Fitting a minibinder to an ankyrin repeat surface

How does a small helical protein hold on to a greasy patch bordered by charges? This site, on an ankyrin repeat domain-containing protein from the Cardinium endosymbiont of Dermatophagoides farinae, presents nonpolar helix faces beside loops rich in acidic side chains and backbone polar groups. All structures and binding changes described here are a computational model's predictions, not observations.

Target sequence: MMGAVGYNNEPAVEFVLTRAPEVDLKDSNGQTALIMAVHGDIDERIVKHLLDHDADPCIKDKSQNTARFYAEEENNKKPSEKVSSVIAMLDTAIAERYPKTKKCPEA

Starting binder, 70 residues: SSELAEILEANPRHSAMSLIIALMILKLQEGSQSKDYQELLAFARKQAKKMGEKDSKKLRKAIKDFVASN

The predicted pose of the binder on its target:
Amino acid sequence: MMGAVGYNNEPAVEFVLTRAPEVDLKDSNGQTALIMAVHGDIDERIVKHLLDHDADPCIKDKSQNTARFYAEEENNKKPSEKVSSVIAMLDTAIAERYPKTKKCPEA
Amino acid sequence: SSELAEILEANPRHSAMSLIIALMILKLQEGSQSKDYQELLAFARKQAKKMGEKDSKKLRKAIKDFVASN
Repeated sequence: MMGAVGYNNEPAVEFVLTRAPEVDLKDSNGQTALIMAVHGDIDERIVKHLLDHDADPCIKDKSQNTARFYAEEENNKKPSEKVSSVIAMLDTAIAERYPKTKKCPEA
Repeated sequence: SSELAEILEANPRHSAMSLIIALMILKLQEGSQSKDYQELLAFARKQAKKMGEKDSKKLRKAIKDFVASN
């Protein structure tokens, strides 16, 4: 089997995603795994794994905020190329889901 | 279960974020009584013991906060 360097950087996350048909389940705060992944110490590899498994970047938590909102908030607090890259990945995924508007549907 | 253990043993370094996200997914999909969830939780706690003091404390706090809020 060909090595998956760069694909499977986080094998525990990949294992659970491969066996989890519902990547967009919400916790008690309405947060999905994608929303959780952009809080605090962001890891762009985890965000990529989630998006590659069709995580919906437009889901809103109980505060009516998307993953992009929290990534932007983190970038405003502590700017970094890592967080900017995550925002770009989210924007790409949004544009793929909604190619005409390139924006999440309004509430 | 034993498949998850083999993957974890083969890849001993995991970021705190990756462990928390995997725990969240397992809990939401299978519940906190899931064998895979309990195995991953035990692994995360074991990894924290192998880290330097500051990193260990941070990971243990992240695990504790996750368990308390879920």

The binder's second helix lies across the target from Ile46 to Leu25, while its first helix covers target Pro11 and Phe15. Each candidate is made from, and compared with, the working design, meaning the best so far.

The first candidate, Met17→Asn + Ser18→Met, is predicted to bind more weakly. Met17 in the second helix rests against target Ala37, Asp43 and Ile46, whereas Asn only hydrogen-bonds to the backbone of target Asp41. Met18 reaches target Val13 and Ile46 but gives up serine's hydrogen bond to Glu10. Either trade could be responsible, and neither is kept.

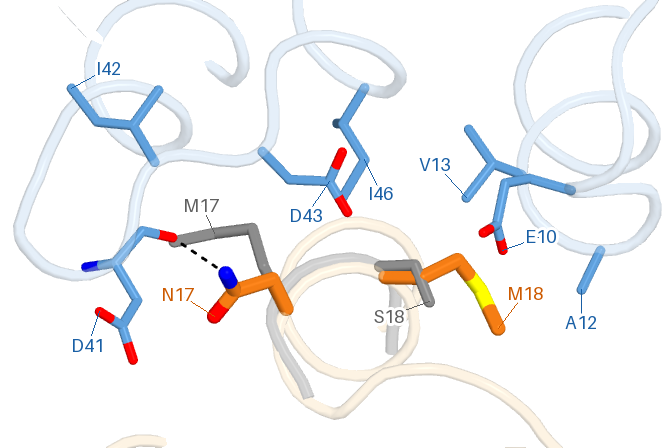
Ser18→Met and Met17→Asn near target Glu10, Asp41 and Ile46, with old side chains gray, new ones orange and target residues blue. These views use one predicted model apiece and draw its polar contacts as dashes; a bond that most other predictions lack is treated as absent in the text.

With Ser18→Gly + Ser69→Lys, computed binding is about the same. Gly18 cannot bond to target Glu10 as serine does, but binder Ser15 picks up hydrogen bonds to that residue, perhaps compensating. Position 69, in the fourth helix, only grazes the target either way. The starting design stays.

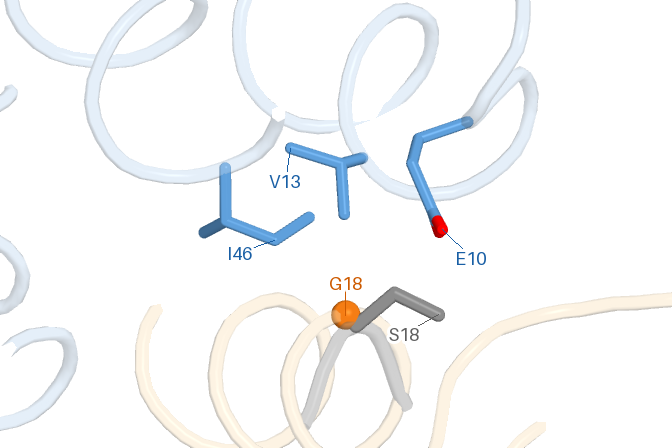
Ser18→Gly beside target Glu10, Val13 and Ile46.

Gln29→Asn is expected to enhance affinity. At the end of the second helix, Gln lies against target Ala20 and Leu25. Asn, one methylene shorter, touches Ala20 and Pro21 and hydrogen-bonds to the backbone of Glu22, suggesting that its amide is better placed for this loop. Binder Lys58 also gains a salt bridge to target Asp41. This becomes the working design.

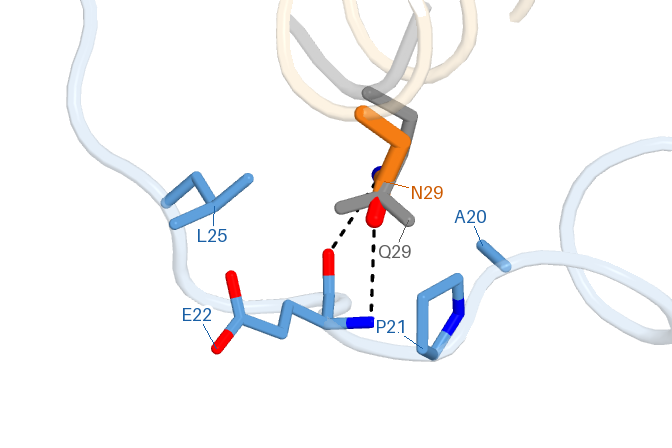
Gln29→Asn beside target Ala20, Pro21, Glu22 and Leu25.

Computed binding goes down with Leu4→Asp, which is set aside. Leu4 in the first helix packs against the ring of target Phe15, while Asp finds no lasting partner. Binder Glu3, Ile7 and Asn11 lose contacts too, so a short, charged side chain here probably loosens the whole helix.

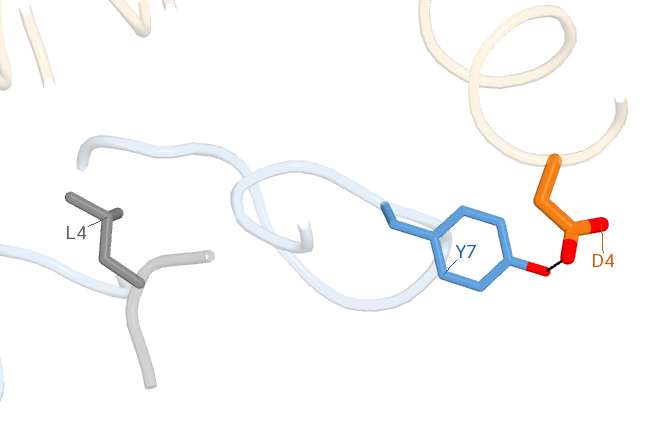
Leu4→Asp near target Tyr7, with the old binder laid onto the new pose.

Asn11→Leu + Leu26→Arg is predicted to bind far more weakly and is dropped. Asn11, in a binder loop, had touched target Pro11, and Leu26 in the second helix had covered target Val16. The model cannot place this candidate reliably. A charge against valine is a plausible cause, but the two replacements cannot be separated.

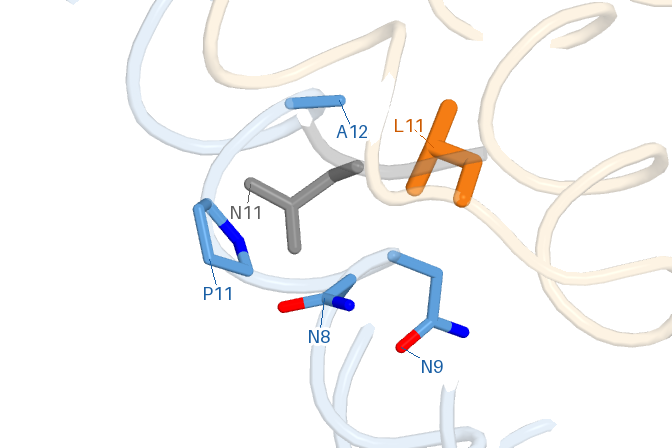
Asn11→Leu near target Asn9, Pro11 and Ala12.

Glu3→Gln + Met24→Asn is expected to reduce affinity, so the working design stands. Gln3 keeps the contact with target Phe15. Met24 in the second helix spans target Asp27, Thr32, Ala33 and Met36, whereas the shorter, polar Asn retains only Met36. That lost coverage is the likelier explanation.

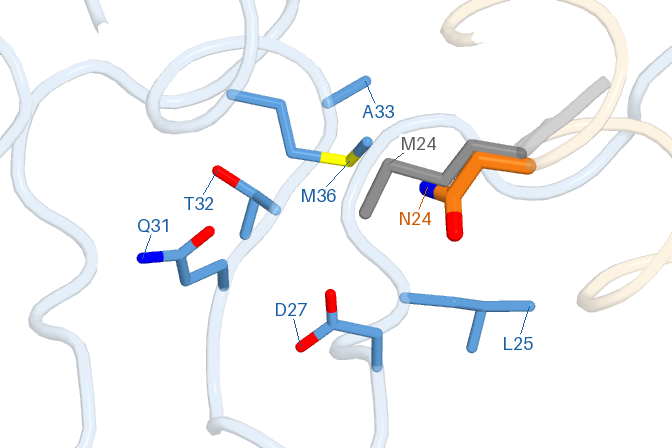
Met24→Asn among target Asp27, Thr32, Ala33 and Met36.

For Ile21→Arg, computed binding goes down sharply, and the replacement is discarded. Binder Ile21 sits in a nonpolar hollow formed by target Ala33, Met36, Ala37 and Ile46. With Arg, no dependable arrangement of the complex emerges, presumably because the hollow offers neither room nor solvation for a long, charged side chain.

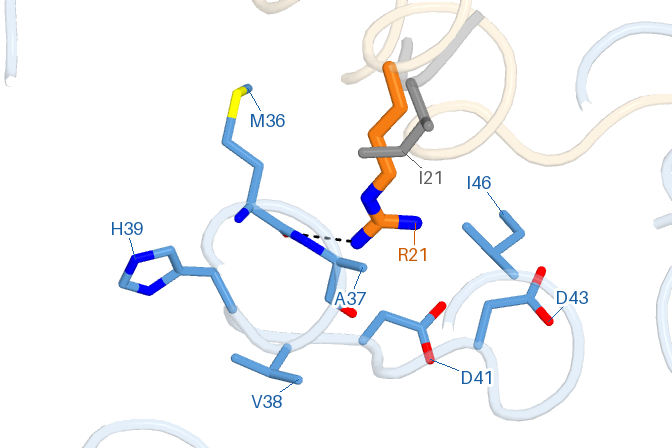
Ile21→Arg near target Met36, Ala37 and Ile46.

Ile20→Glu + Leu28→Gln is predicted to bind much more weakly and is not kept. Both positions lie in the second helix, where Ile20 brushes target Met36 and Leu28 rests on target Leu25, Lys26 and Asp27. The new binding geometry is uncertain. Losing nonpolar surface at either position could account for the result.

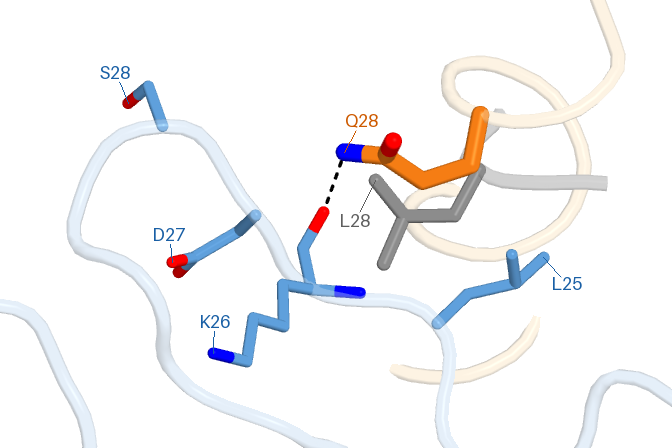
Leu28→Gln beside target Leu25, Lys26 and Asp27.

Arg13→Lys leaves computed binding essentially unchanged and is not adopted. Neither side chain at this binder loop position makes lasting contact with the target, and the positive charge is preserved.

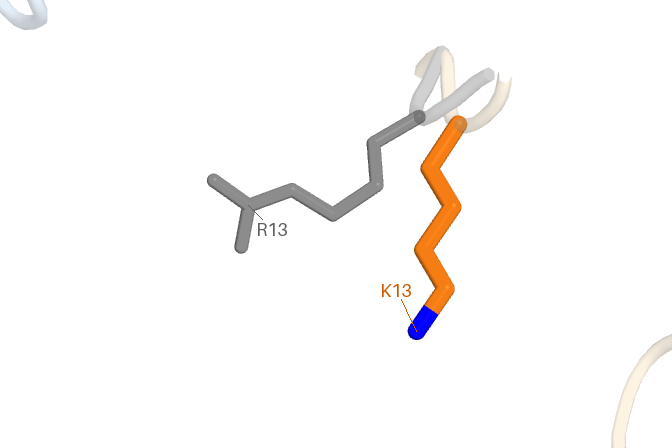
Arg13→Lys, with no target residue close enough to be drawn.

Leu8→Phe + Lys58→Phe is expected to reduce affinity and is left behind. In the first helix, Phe8 merely skims target Ala12, as Leu did. In the fourth, Phe58 forfeits the salt bridge to target Asp41 and finds nothing in its place. The missing charge pair may explain the decline, although binder Ser18 and Ser69 also lose contacts.

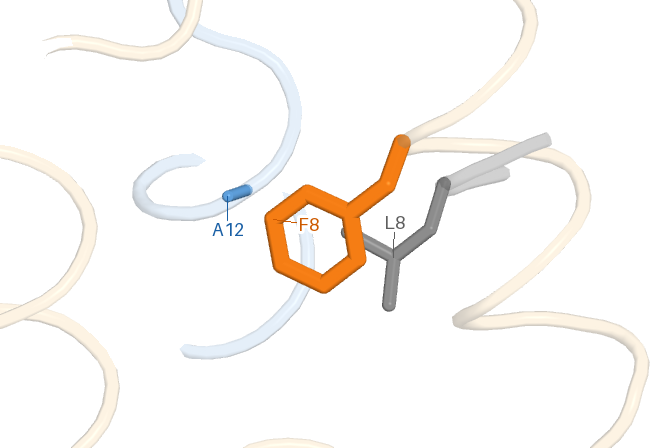
Leu8→Phe beside target Ala12.

Computed binding goes down steeply with Ile25→Glu + Asp36→Glu, and the working design is retained. Binder Ile25 had nestled among target Val16, Leu17 and Ala33, while Asp36 in the third helix had hardly reached target Phe15. The model gives no trustworthy placement for this candidate. Burying a carboxylate at position 25 would be costly, making that replacement the stronger suspect.

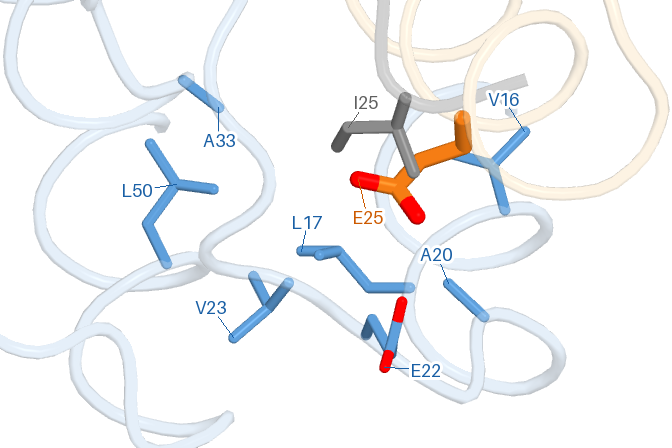
Ile25→Glu among target Val16, Leu17 and Ala33, with the variant laid onto the earlier design's pose.

Glu3→Ala + Leu4→His is predicted to bind more weakly and goes no further. Ala3 no longer reaches target Phe15. His4 still touches the ring but is more polar than Leu, and binder Ile7 and Ser18 lose their contacts with target Pro11 and Glu10, respectively. Poorer cover over Phe15, from either replacement, may shift the fit.

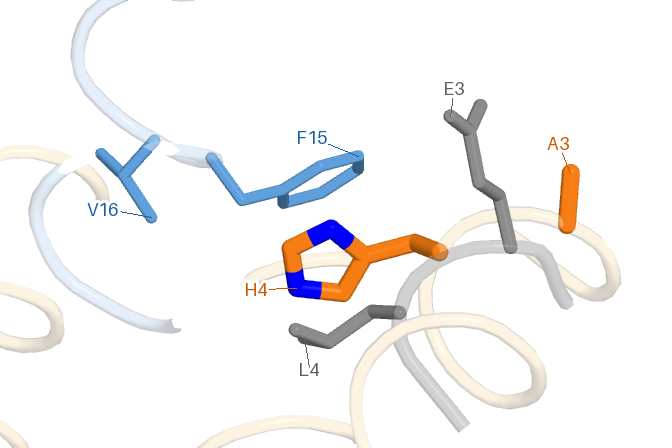
Leu4→His and Glu3→Ala beside target Phe15 and Val16.

With Ile21→Val + Ala22→Met, computed binding goes up. The smaller Val21 leaves target Ala33 and Met36, keeps Ala37 and Ile46, and adds Leu50. Met22 meets the same target residues as Ala did, Ala12, Val13 and Val16, with a larger nonpolar side chain. The first helix gains packing and binder Ser15 bonds to target Asp43, though a few other contacts disappear. Redistributing bulk may seat the second helix better, but neither replacement can be credited alone. Both enter the working design.

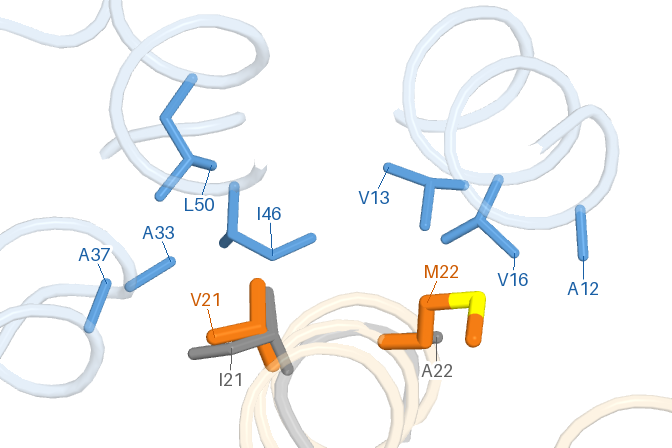
Ile21→Val and Ala22→Met against target Ala12, Val13, Val16, Ala37, Ile46 and Leu50.

Ile7→Leu + Asp36→Glu is expected to leave affinity about where it is and is not carried forward. Leu7 covers target Pro11, Ala12 and Phe15 just as Ile does. Binder Asp36 by now forms a salt bridge with target Arg19, and Glu preserves it. This tolerance further implicates Ile25→Glu in the earlier pairing.

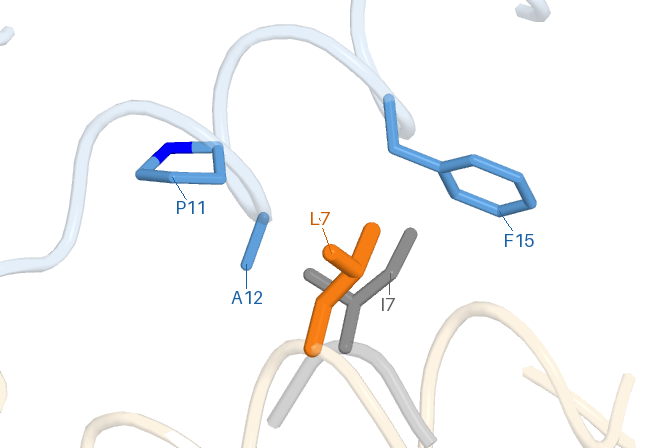
Ile7→Leu against target Pro11, Ala12 and Phe15.

Leu4→Gly + Asn29→Ser is predicted to bind far more weakly and is rejected. Leu4 now packs against target Ala12, Phe15 and Val16, nearly all of which Gly abandons; glycine also tends to destabilize helices. Ser29 loses the hydrogen bond to the backbone of target Glu22 and only brushes Ala20 and Leu25. Both losses probably contribute.

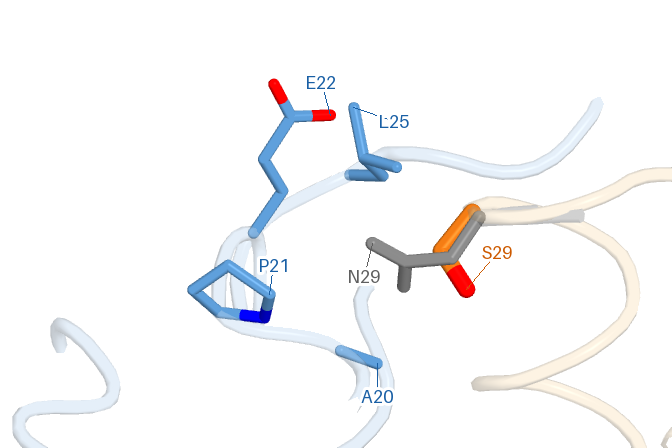
Asn29→Ser near target Ala20, Pro21, Glu22 and Leu25.

Asn11→His + Met17→Lys is predicted to bind more tightly, and both replacements are kept. His11 touches target Pro11 as Asn did. Lys17 preserves methionine's packing on target Ala37 and Asp43 and adds hydrogen bonds to the backbone of Met36 and His39. Unlike the Asn tried here earlier, Lys offers both a long hydrocarbon stem and a polar tip. That makes it the likelier contributor, though it is not tested alone.

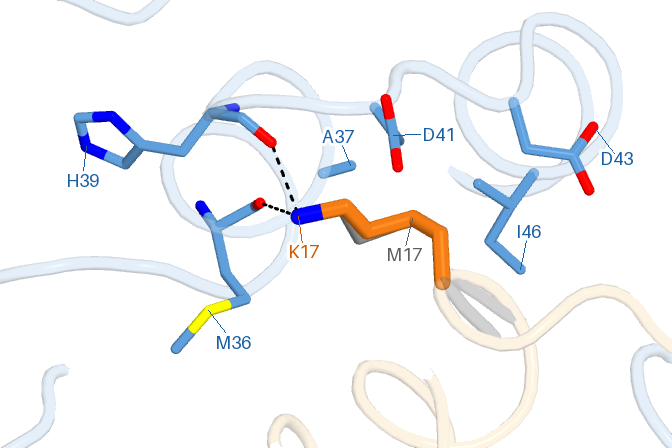
Met17→Lys among target Met36, Ala37, His39 and Asp43.

This candidate is the best overall. It carries Asn11→His + Met17→Lys + Ile21→Val + Ala22→Met + Gln29→Asn and is predicted to bind far more tightly than the starting design, with a confidently modelled interface.

Final binder: SSELAEILEAHPRHSAKSLIVMLMILKLNEGSQSKDYQELLAFARKQAKKMGEKDSKKLRKAIKDFVASN

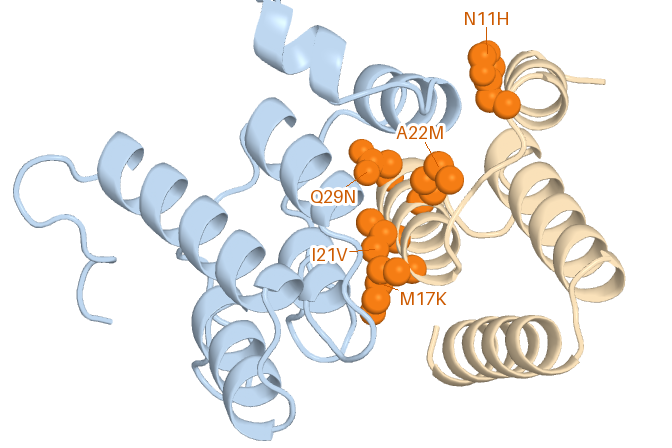
The final complex, with the target pale blue, the binder pale orange and side chains that differ from the start shown as orange spheres.

For this target, the predictions favor a nonpolar face along the binder's second helix: compact, branched residues at 21 and 25, methionines at 22 and 24, and leucines at 26 and 28. The first helix does best with Leu4 against target Phe15, supported by Ile or Leu at 7. Polar groups are favored at the rim, where Asn29 and Lys17 bond to the target backbone, Lys58 pairs with target Asp41, and an acid at 36 meets target Arg19. The predictions argue against putting charges into the nonpolar center, particularly at 21 and probably at 25, and against trading Leu4 or Met24 for small or polar side chains.